The target was a cytochrome from Sesamum, possibly a single domain of it.

Target sequence: MGAESKVFTHSQVSAHNTSEDCWVIINAKVYNVTNYLNDHPGGDEVLLAAAGKDASEEFEDVGHGSAARLMLDEFYVGEIDPSIKLAMKIGDTTLGPIKERKVEVDK

Starting minibinder sequence: SNAESLRIKIAFLTLDIFMLRRLRRRLRRMLRNGAGKYEDGIRAFIRQVEREMRDARRKLREVRAALQ

Co-folded model of the target and the binder:
């Protein structure tokens, strides 16, 4: 029953970007990998490169085995809102109208 | 950037190796505590974990070489 899983915004996850509190986003799921850093001194700089970011592309590119994927669930803490993930995916795949959002943005 | 992407891949491969070592330790503990009829399956899973570890270490060397 994942229904009681927490749902986070990107800014909530982005705040967890230190060696004492390190979260990553993979396929709209949020993982707290701090315990890895505690057990692997010197690995914090490497994993901090992914901290607070959506690292789904890099994660899939490395080609994880099924045992590694199973173990990743032990770090699971929640999910990113699925509608936000879908919106990001649509932005990637539809090149979009050339100028959609000229919006009254700035000034 | 390309270098940042490669560093993130390194991070995930090192995380994989860490997680796989923890899983192997857990499976070995189950064998020590008596696995009964599940012993052969657990030993097969340990062999799979070790294959995944070797593959992750190979990929890690490849990604590190690409980063230089």

None of these binders was made or assayed, so all structures and binding effects are predictions.

The Ala11Arg, Phe45His mutant was dropped, as it was predicted to bind far worse than the starting design. The binder's Ala11 had sat against target Val46 and Leu47, and its Phe45 against target Ala67. The mutant could not be placed reliably, but a long, charged arginine may have been a poor fit for alanine's nonpolar spot.

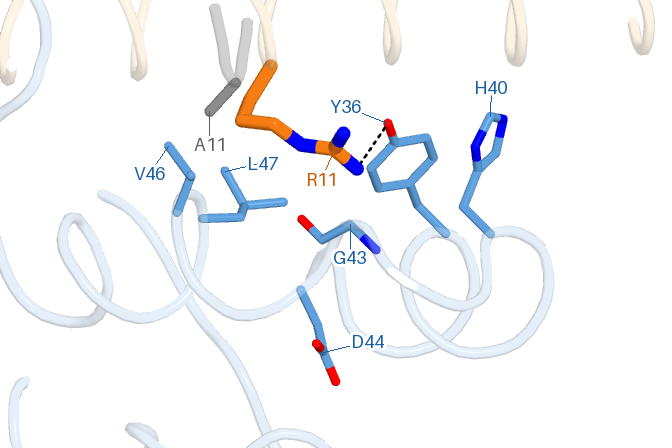
Ala11Arg near target Val46 and Leu47, with the old side chain gray, the new one orange and target residues blue. Throughout, dashed lines are the polar contacts of just the one model drawn; the text follows the consensus of the predictions, so the two can differ.

Phe18Trp and Arg32Lys made the binder stickier toward the target in the model, and this mutant became the baseline. On the first helix, Phe18 had touched target Tyr36 and Asp39. The larger tryptophan also reached target Asn35, His40 and Phe75 and hydrogen-bonded to Asp39, which phenylalanine's ring cannot do. Binder position 32 stayed off the target, so tryptophan was the likelier cause.

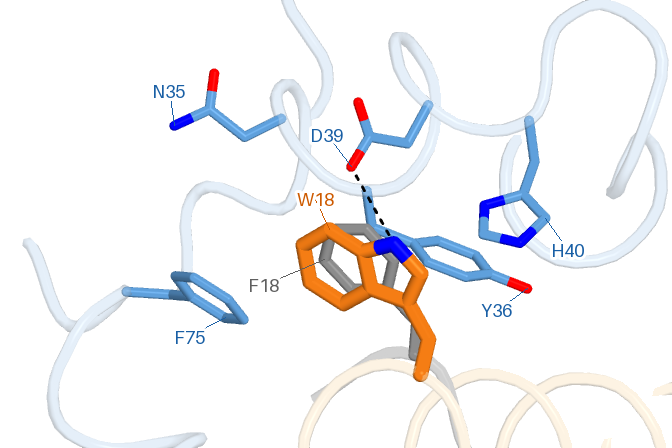
Phe18Trp with target Asn35, Tyr36, Asp39, His40 and Phe75.

Leu23Phe, Glu52Lys and Lys59Leu were together predicted to be strongly affinity-reducing. No dependable complex emerged. In the baseline, Leu23 had rested on target Met71, while on the second helix Glu52 had hydrogen-bonded to the backbone of target Ser66, Ala67 and Ala68, and Lys59 to that of Val62 and Gly63. Lysine cannot accept hydrogen bonds as glutamate does, and leucine's side chain forms none.

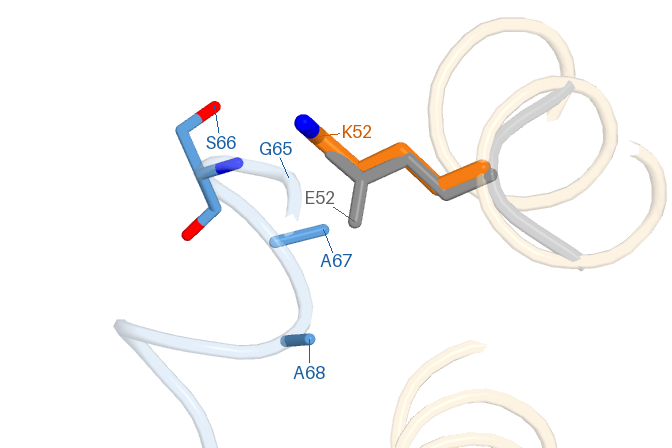
Glu52Lys laid onto the earlier design's pose, beside target Gly65 through Ala68.

With Lys37Glu and Gly41Glu introduced, predicted affinity held about steady, and the baseline stayed. Neither binder position, one in the loop and one in the second helix, kept contact with the target before or after, which probably explains why the added negative charge mattered little.

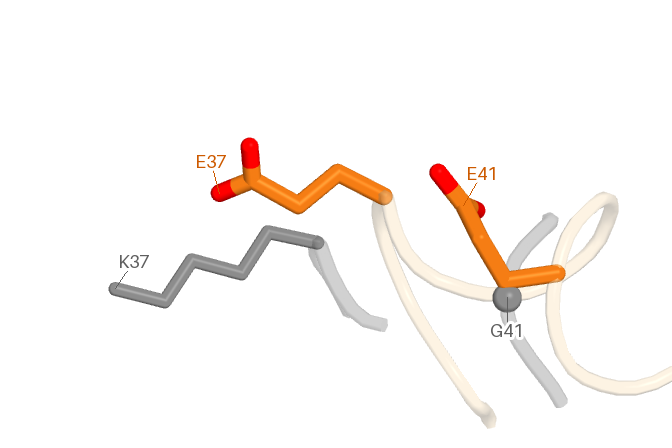
Lys37Glu and Gly41Glu, with no target residue close enough to draw.

The Phe12Ile, Asp16Ile, Trp18Ile mutant was kept as the new baseline, with better predicted binding. Ile12 held on to target Ala55 and Phe59 but gave up Ile26 and Glu58. Ile16 traded a hydrogen bond to target His64 for nonpolar contact with Ala68, and Ile18 retained only target Tyr36 and His40. Nearby, binder Ile8, Thr14 and Leu15 gained target Ala55, Val46 and Val33, respectively. Smaller side chains may have let the helix settle differently, though no single edit could be credited.

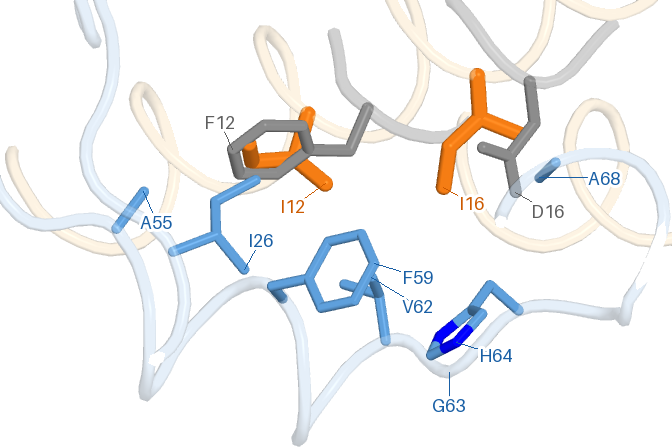
Phe12Ile and Asp16Ile with target Ile26, Ala55, Phe59, His64 and Ala68.

Leu15Glu, Met19Leu, Phe45Val and Glu52Phe left the binder far less sticky in the prediction, with no trustworthy bound arrangement. Leu15 had lain against target Val33 and Tyr36, Met19 against Tyr36, Ala68, Met71 and Leu72, and Phe45 against Ala67 and Leu70. Placing a charge among nonpolar groups and removing binder Glu52's hydrogen bonds were both plausible causes.

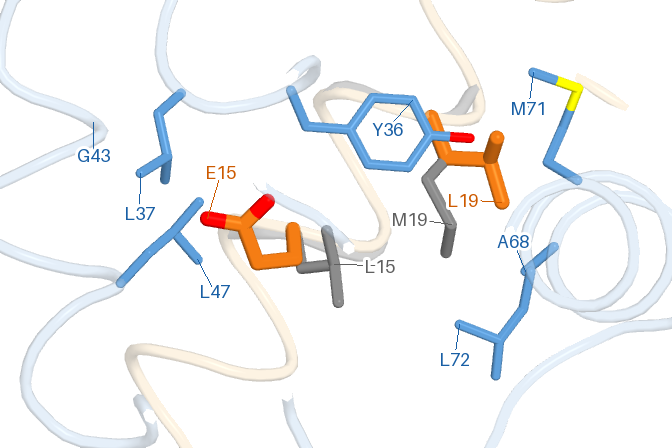
Met19Leu and Leu15Glu laid onto the earlier design's pose, near target Tyr36, Leu47, Met71 and Leu72.

Lys9Arg, Arg21Lys, Leu23Ile and Gln48Leu were computed to be sharply affinity-reducing as a set. Arg9 preserved lysine's salt bridge to target Asp61, and Lys21 lost only a glancing touch on target His40. Ile23 kept target Met71 but left Ala67, Leu48 could not replace glutamine's hydrogen bond to target Ser66, and binder Phe45 came off target Leu70. The damage probably lay along this stretch of target helix.

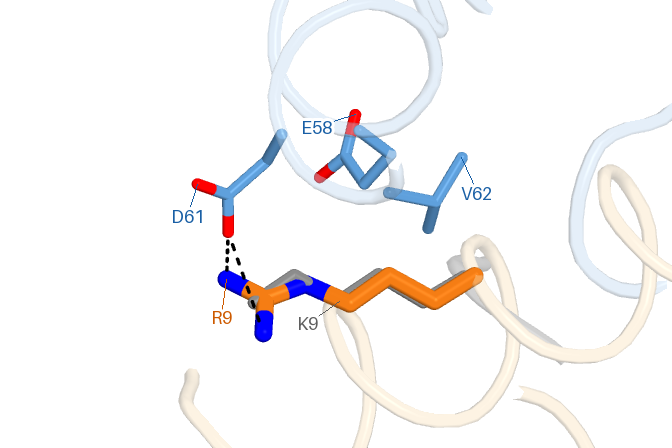
Lys9Arg with target Glu58, Asp61 and Val62.

With Ile16Ser, Ile18Trp, Arg22Ile and Arg28Lys introduced, predicted affinity rose, and all four were carried into the baseline. Ser16 left target Ala68 and restored a hydrogen bond to His64, this time without a charge. Trp18 recovered its broad contact and its hydrogen bond to target Asp39. Ile22 kept target Met71 but gave up arginine's contacts with Asn35 and Tyr36 and its salt bridge to Asp39, perhaps leaving room for the tryptophan. Binder position 28 stayed clear of the target.

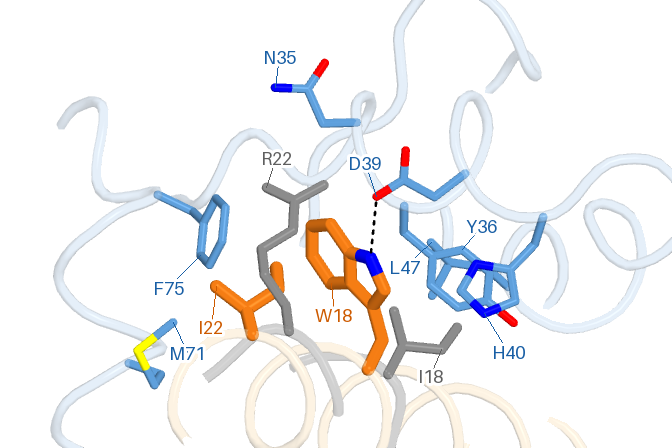
Ile18Trp and Arg22Ile with target Asn35, Tyr36, Asp39, His40, Met71 and Phe75.

The Met19Val, Arg21Ile, Phe45Leu mutant was predicted to bind worse and was dropped. Met19 had reached target Met71, Leu72 and Phe75, whereas the shorter valine met Tyr36, Ala68 and Met71. Leu45 lost the ring's contacts with target Ala67 and Leu70, and Ile21 no longer brushed target His40. Positions 19 and 45 of the binder seemed to need their reach.

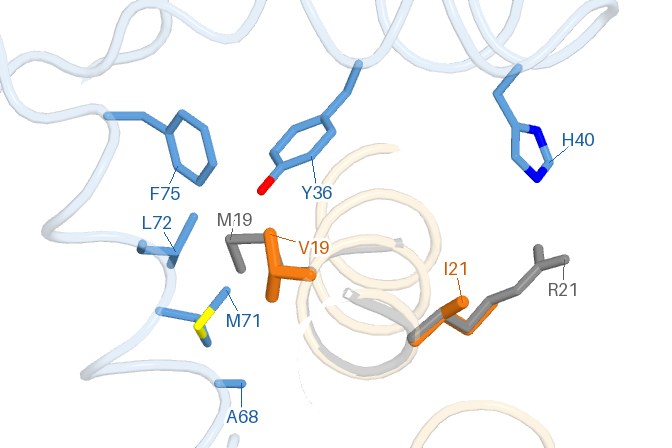
Met19Val and Arg21Ile near target Tyr36, His40, Met71, Leu72 and Phe75.

In the model, Arg7His, Ala11Asp, Leu20Gln and Leu23Ile rendered the binder much less sticky. Asp11 added hydrogen bonds to the backbone of target Leu48, Ala49 and Ala50, but binder Trp18 lost target Asn35 and Asp39. Polar Gln20 only grazed target Ala68, where leucine had covered Ala67 and Ala68. His7 remained marginal and Ile23 kept leucine's partners. The new bonds apparently did not repay the lost packing and the cost of stripping water from a charge.

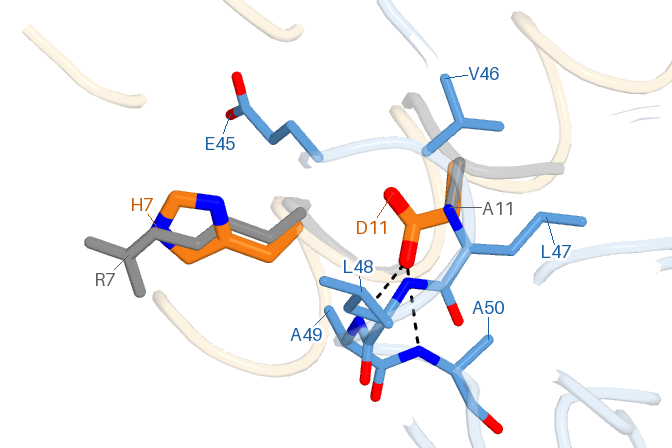
Ala11Asp and Arg7His beside target Val46 through Ala50.

Met19Phe with Arg21Gln was predicted to be affinity-reducing. Phe19 touched the same target Met71, Leu72 and Phe75 as methionine, and Gln21 skimmed target His40 as arginine had, so the contacts did not explain the loss. A rigid ring may have fitted less comfortably than a flexible chain.

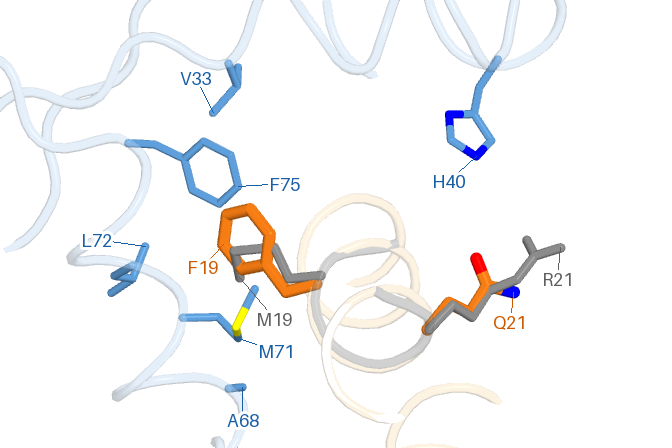
Met19Phe and Arg21Gln near target His40, Met71, Leu72 and Phe75.

With Ile12Leu, Ile22Arg, Gly41Asp and Phe45Met introduced, computed affinity fell. Leu12 added target Glu58 to isoleucine's partners, and Asp41 made no contact. Arg22 exchanged target Met71 for a salt bridge to Asp39, while binder Trp18 lost its hydrogen bond to that residue, suggesting competition. Met45 also failed to hold target Ala67 and Leu70.

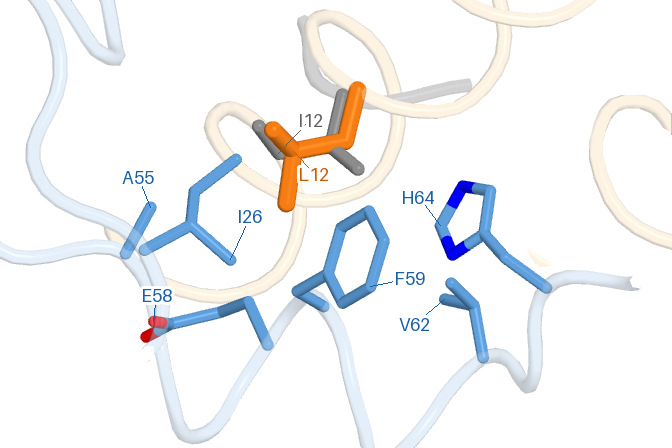
Ile12Leu with target Ala55, Glu58 and Phe59.

The Met19Leu, Leu20Ser, Glu52Arg mutant was dropped, with far worse predicted binding. Leu19 kept methionine's partners, but small, polar Ser20 left target Ala67 and Ala68. Arg52 merely grazed target Gly65, without glutamate's backbone hydrogen bonds. Binder Gln48 and Lys59 also lost their bonds to target Ser66 and Gly63, suggesting that Glu52 had helped hold the second helix in place.

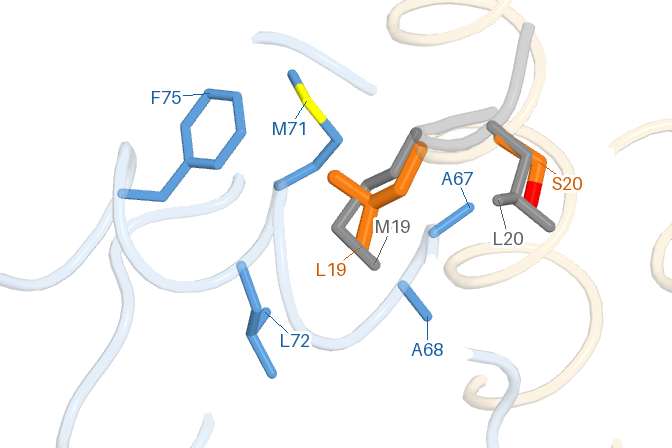
Met19Leu and Leu20Ser with target Ala67, Ala68, Met71, Leu72 and Phe75.

Leu15Glu, Ser16Asp and Arg64His made the binder far less sticky in the prediction. Glu15 shifted from target Val33 to Tyr36, while binder Trp18 lost Tyr36 and its hydrogen bond to target Asp39. Asp16 still bonded to target His64, and the binder's own position 64 lost only a faint contact with target Val46. Adjacent negative charges were probably costly on this largely nonpolar face.

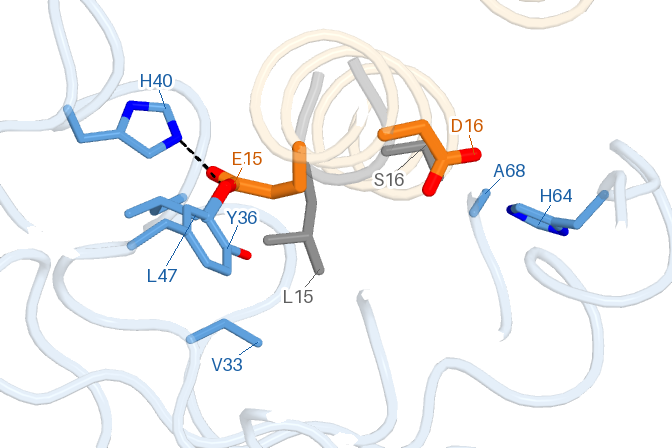
Leu15Glu and Ser16Asp with target Val33, Tyr36 and His64.

Ser16Ile, Trp18Met and Glu39Ala were jointly affinity-reducing in the model. Ile16 swapped the hydrogen bond to target His64 for contact with Ala68, Met18 kept only target Tyr36 and His40, and binder position 39 remained off the interface. Losing both hydrogen bonds may have hurt, although a similar trade had been part of an earlier improvement, so the surrounding residues probably mattered.

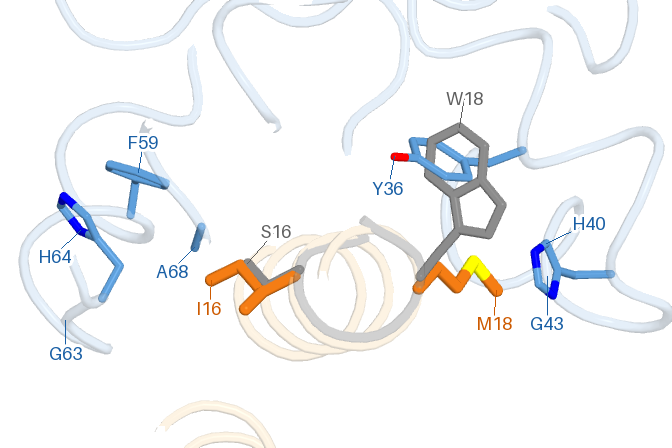
Trp18Met and Ser16Ile with target Tyr36, His40, His64 and Ala68.

With Arg26Leu and Glu52Val introduced, predicted affinity fell steeply. Leu26 lost the salt bridge to target Glu74, and Val52 lost all contact with target Gly65 through Ala68. Binder Leu20, Phe45 and Gln48 also slipped from target Ala68, Leu70 and Ser66, respectively, as though these polar anchors had steadied their neighbours.

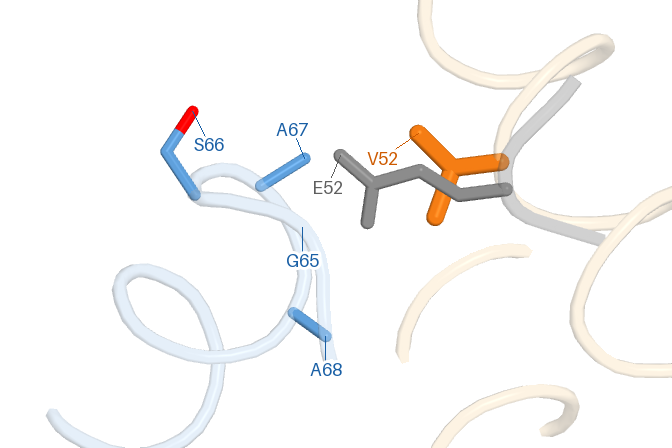
Glu52Val beside target Gly65, Ser66, Ala67 and Ala68.

The Ile12Met, Trp18Phe, Lys32Arg, Arg64Lys mutant showed no clear predicted gain or loss, and the baseline stayed. Met12 reached target Ile26 as well as Ala55 and Phe59. Phe18 kept only target Tyr36 and His40, but binder Met19 and Ile22 picked up target Ala68 and Tyr36, respectively, which may have compensated. Neither Arg32 nor Lys64 of the binder engaged the target.

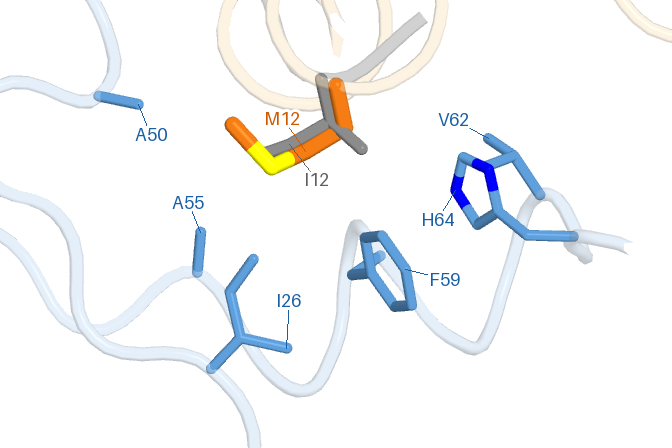
Ile12Met with target Ile26, Ala55 and Phe59.

The best design was the baseline carrying Phe12Ile, Asp16Ser, Phe18Trp, Arg22Ile, Arg28Lys and Arg32Lys. It was predicted to bind far better than the start, with a confidently modelled interface.

Final sequence: SNAESLRIKIAILTLSIWMLRILRRRLKRMLKNGAGKYEDGIRAFIRQVEREMRDARRKLREVRAALQ

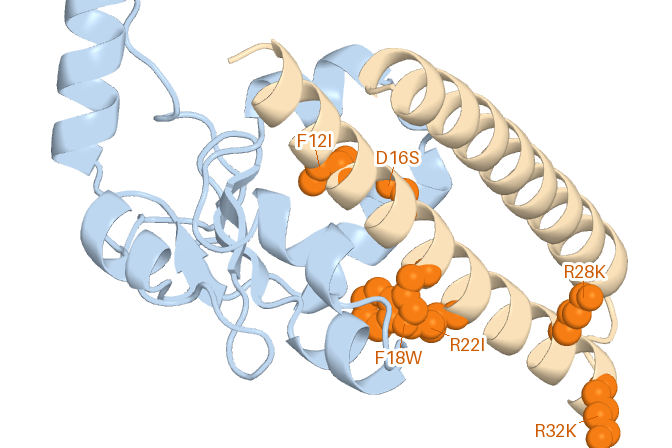
The whole final complex, with the target pale blue, the binder pale orange and side chains that differ from the start as orange spheres.

The predictions favored a mostly nonpolar first helix: small Ala11 against target Leu47, isoleucine or perhaps methionine at 12 against Ala55 and Phe59, Leu15 against Val33, flexible Met19 against Met71, Leu72 and Phe75, and Leu20, Ile22 and Leu23 over Ala67, Ala68 and Met71. Binder Ser16 offered target His64 an uncharged hydrogen bond. Binder Trp18 gave the broadest contact around target Tyr36 and Asp39, though smaller residues worked in some combinations.

On the second helix, they favored binder Glu52 against the backbone of target Ser66 through Ala68, since every mutant that replaced it fared far worse. It was supported by binder Phe45, Gln48 and Lys59, while binder Glu4, Lys9 and Arg26 formed salt bridges to target Lys53, Asp61 and Glu74. The changes to avoid were charges at binder positions 11 and 15, polar residues at 20, and replacing Met19, Leu23, Phe45 or Glu52. Because edits always came in groups, each of these preferences remained an inference.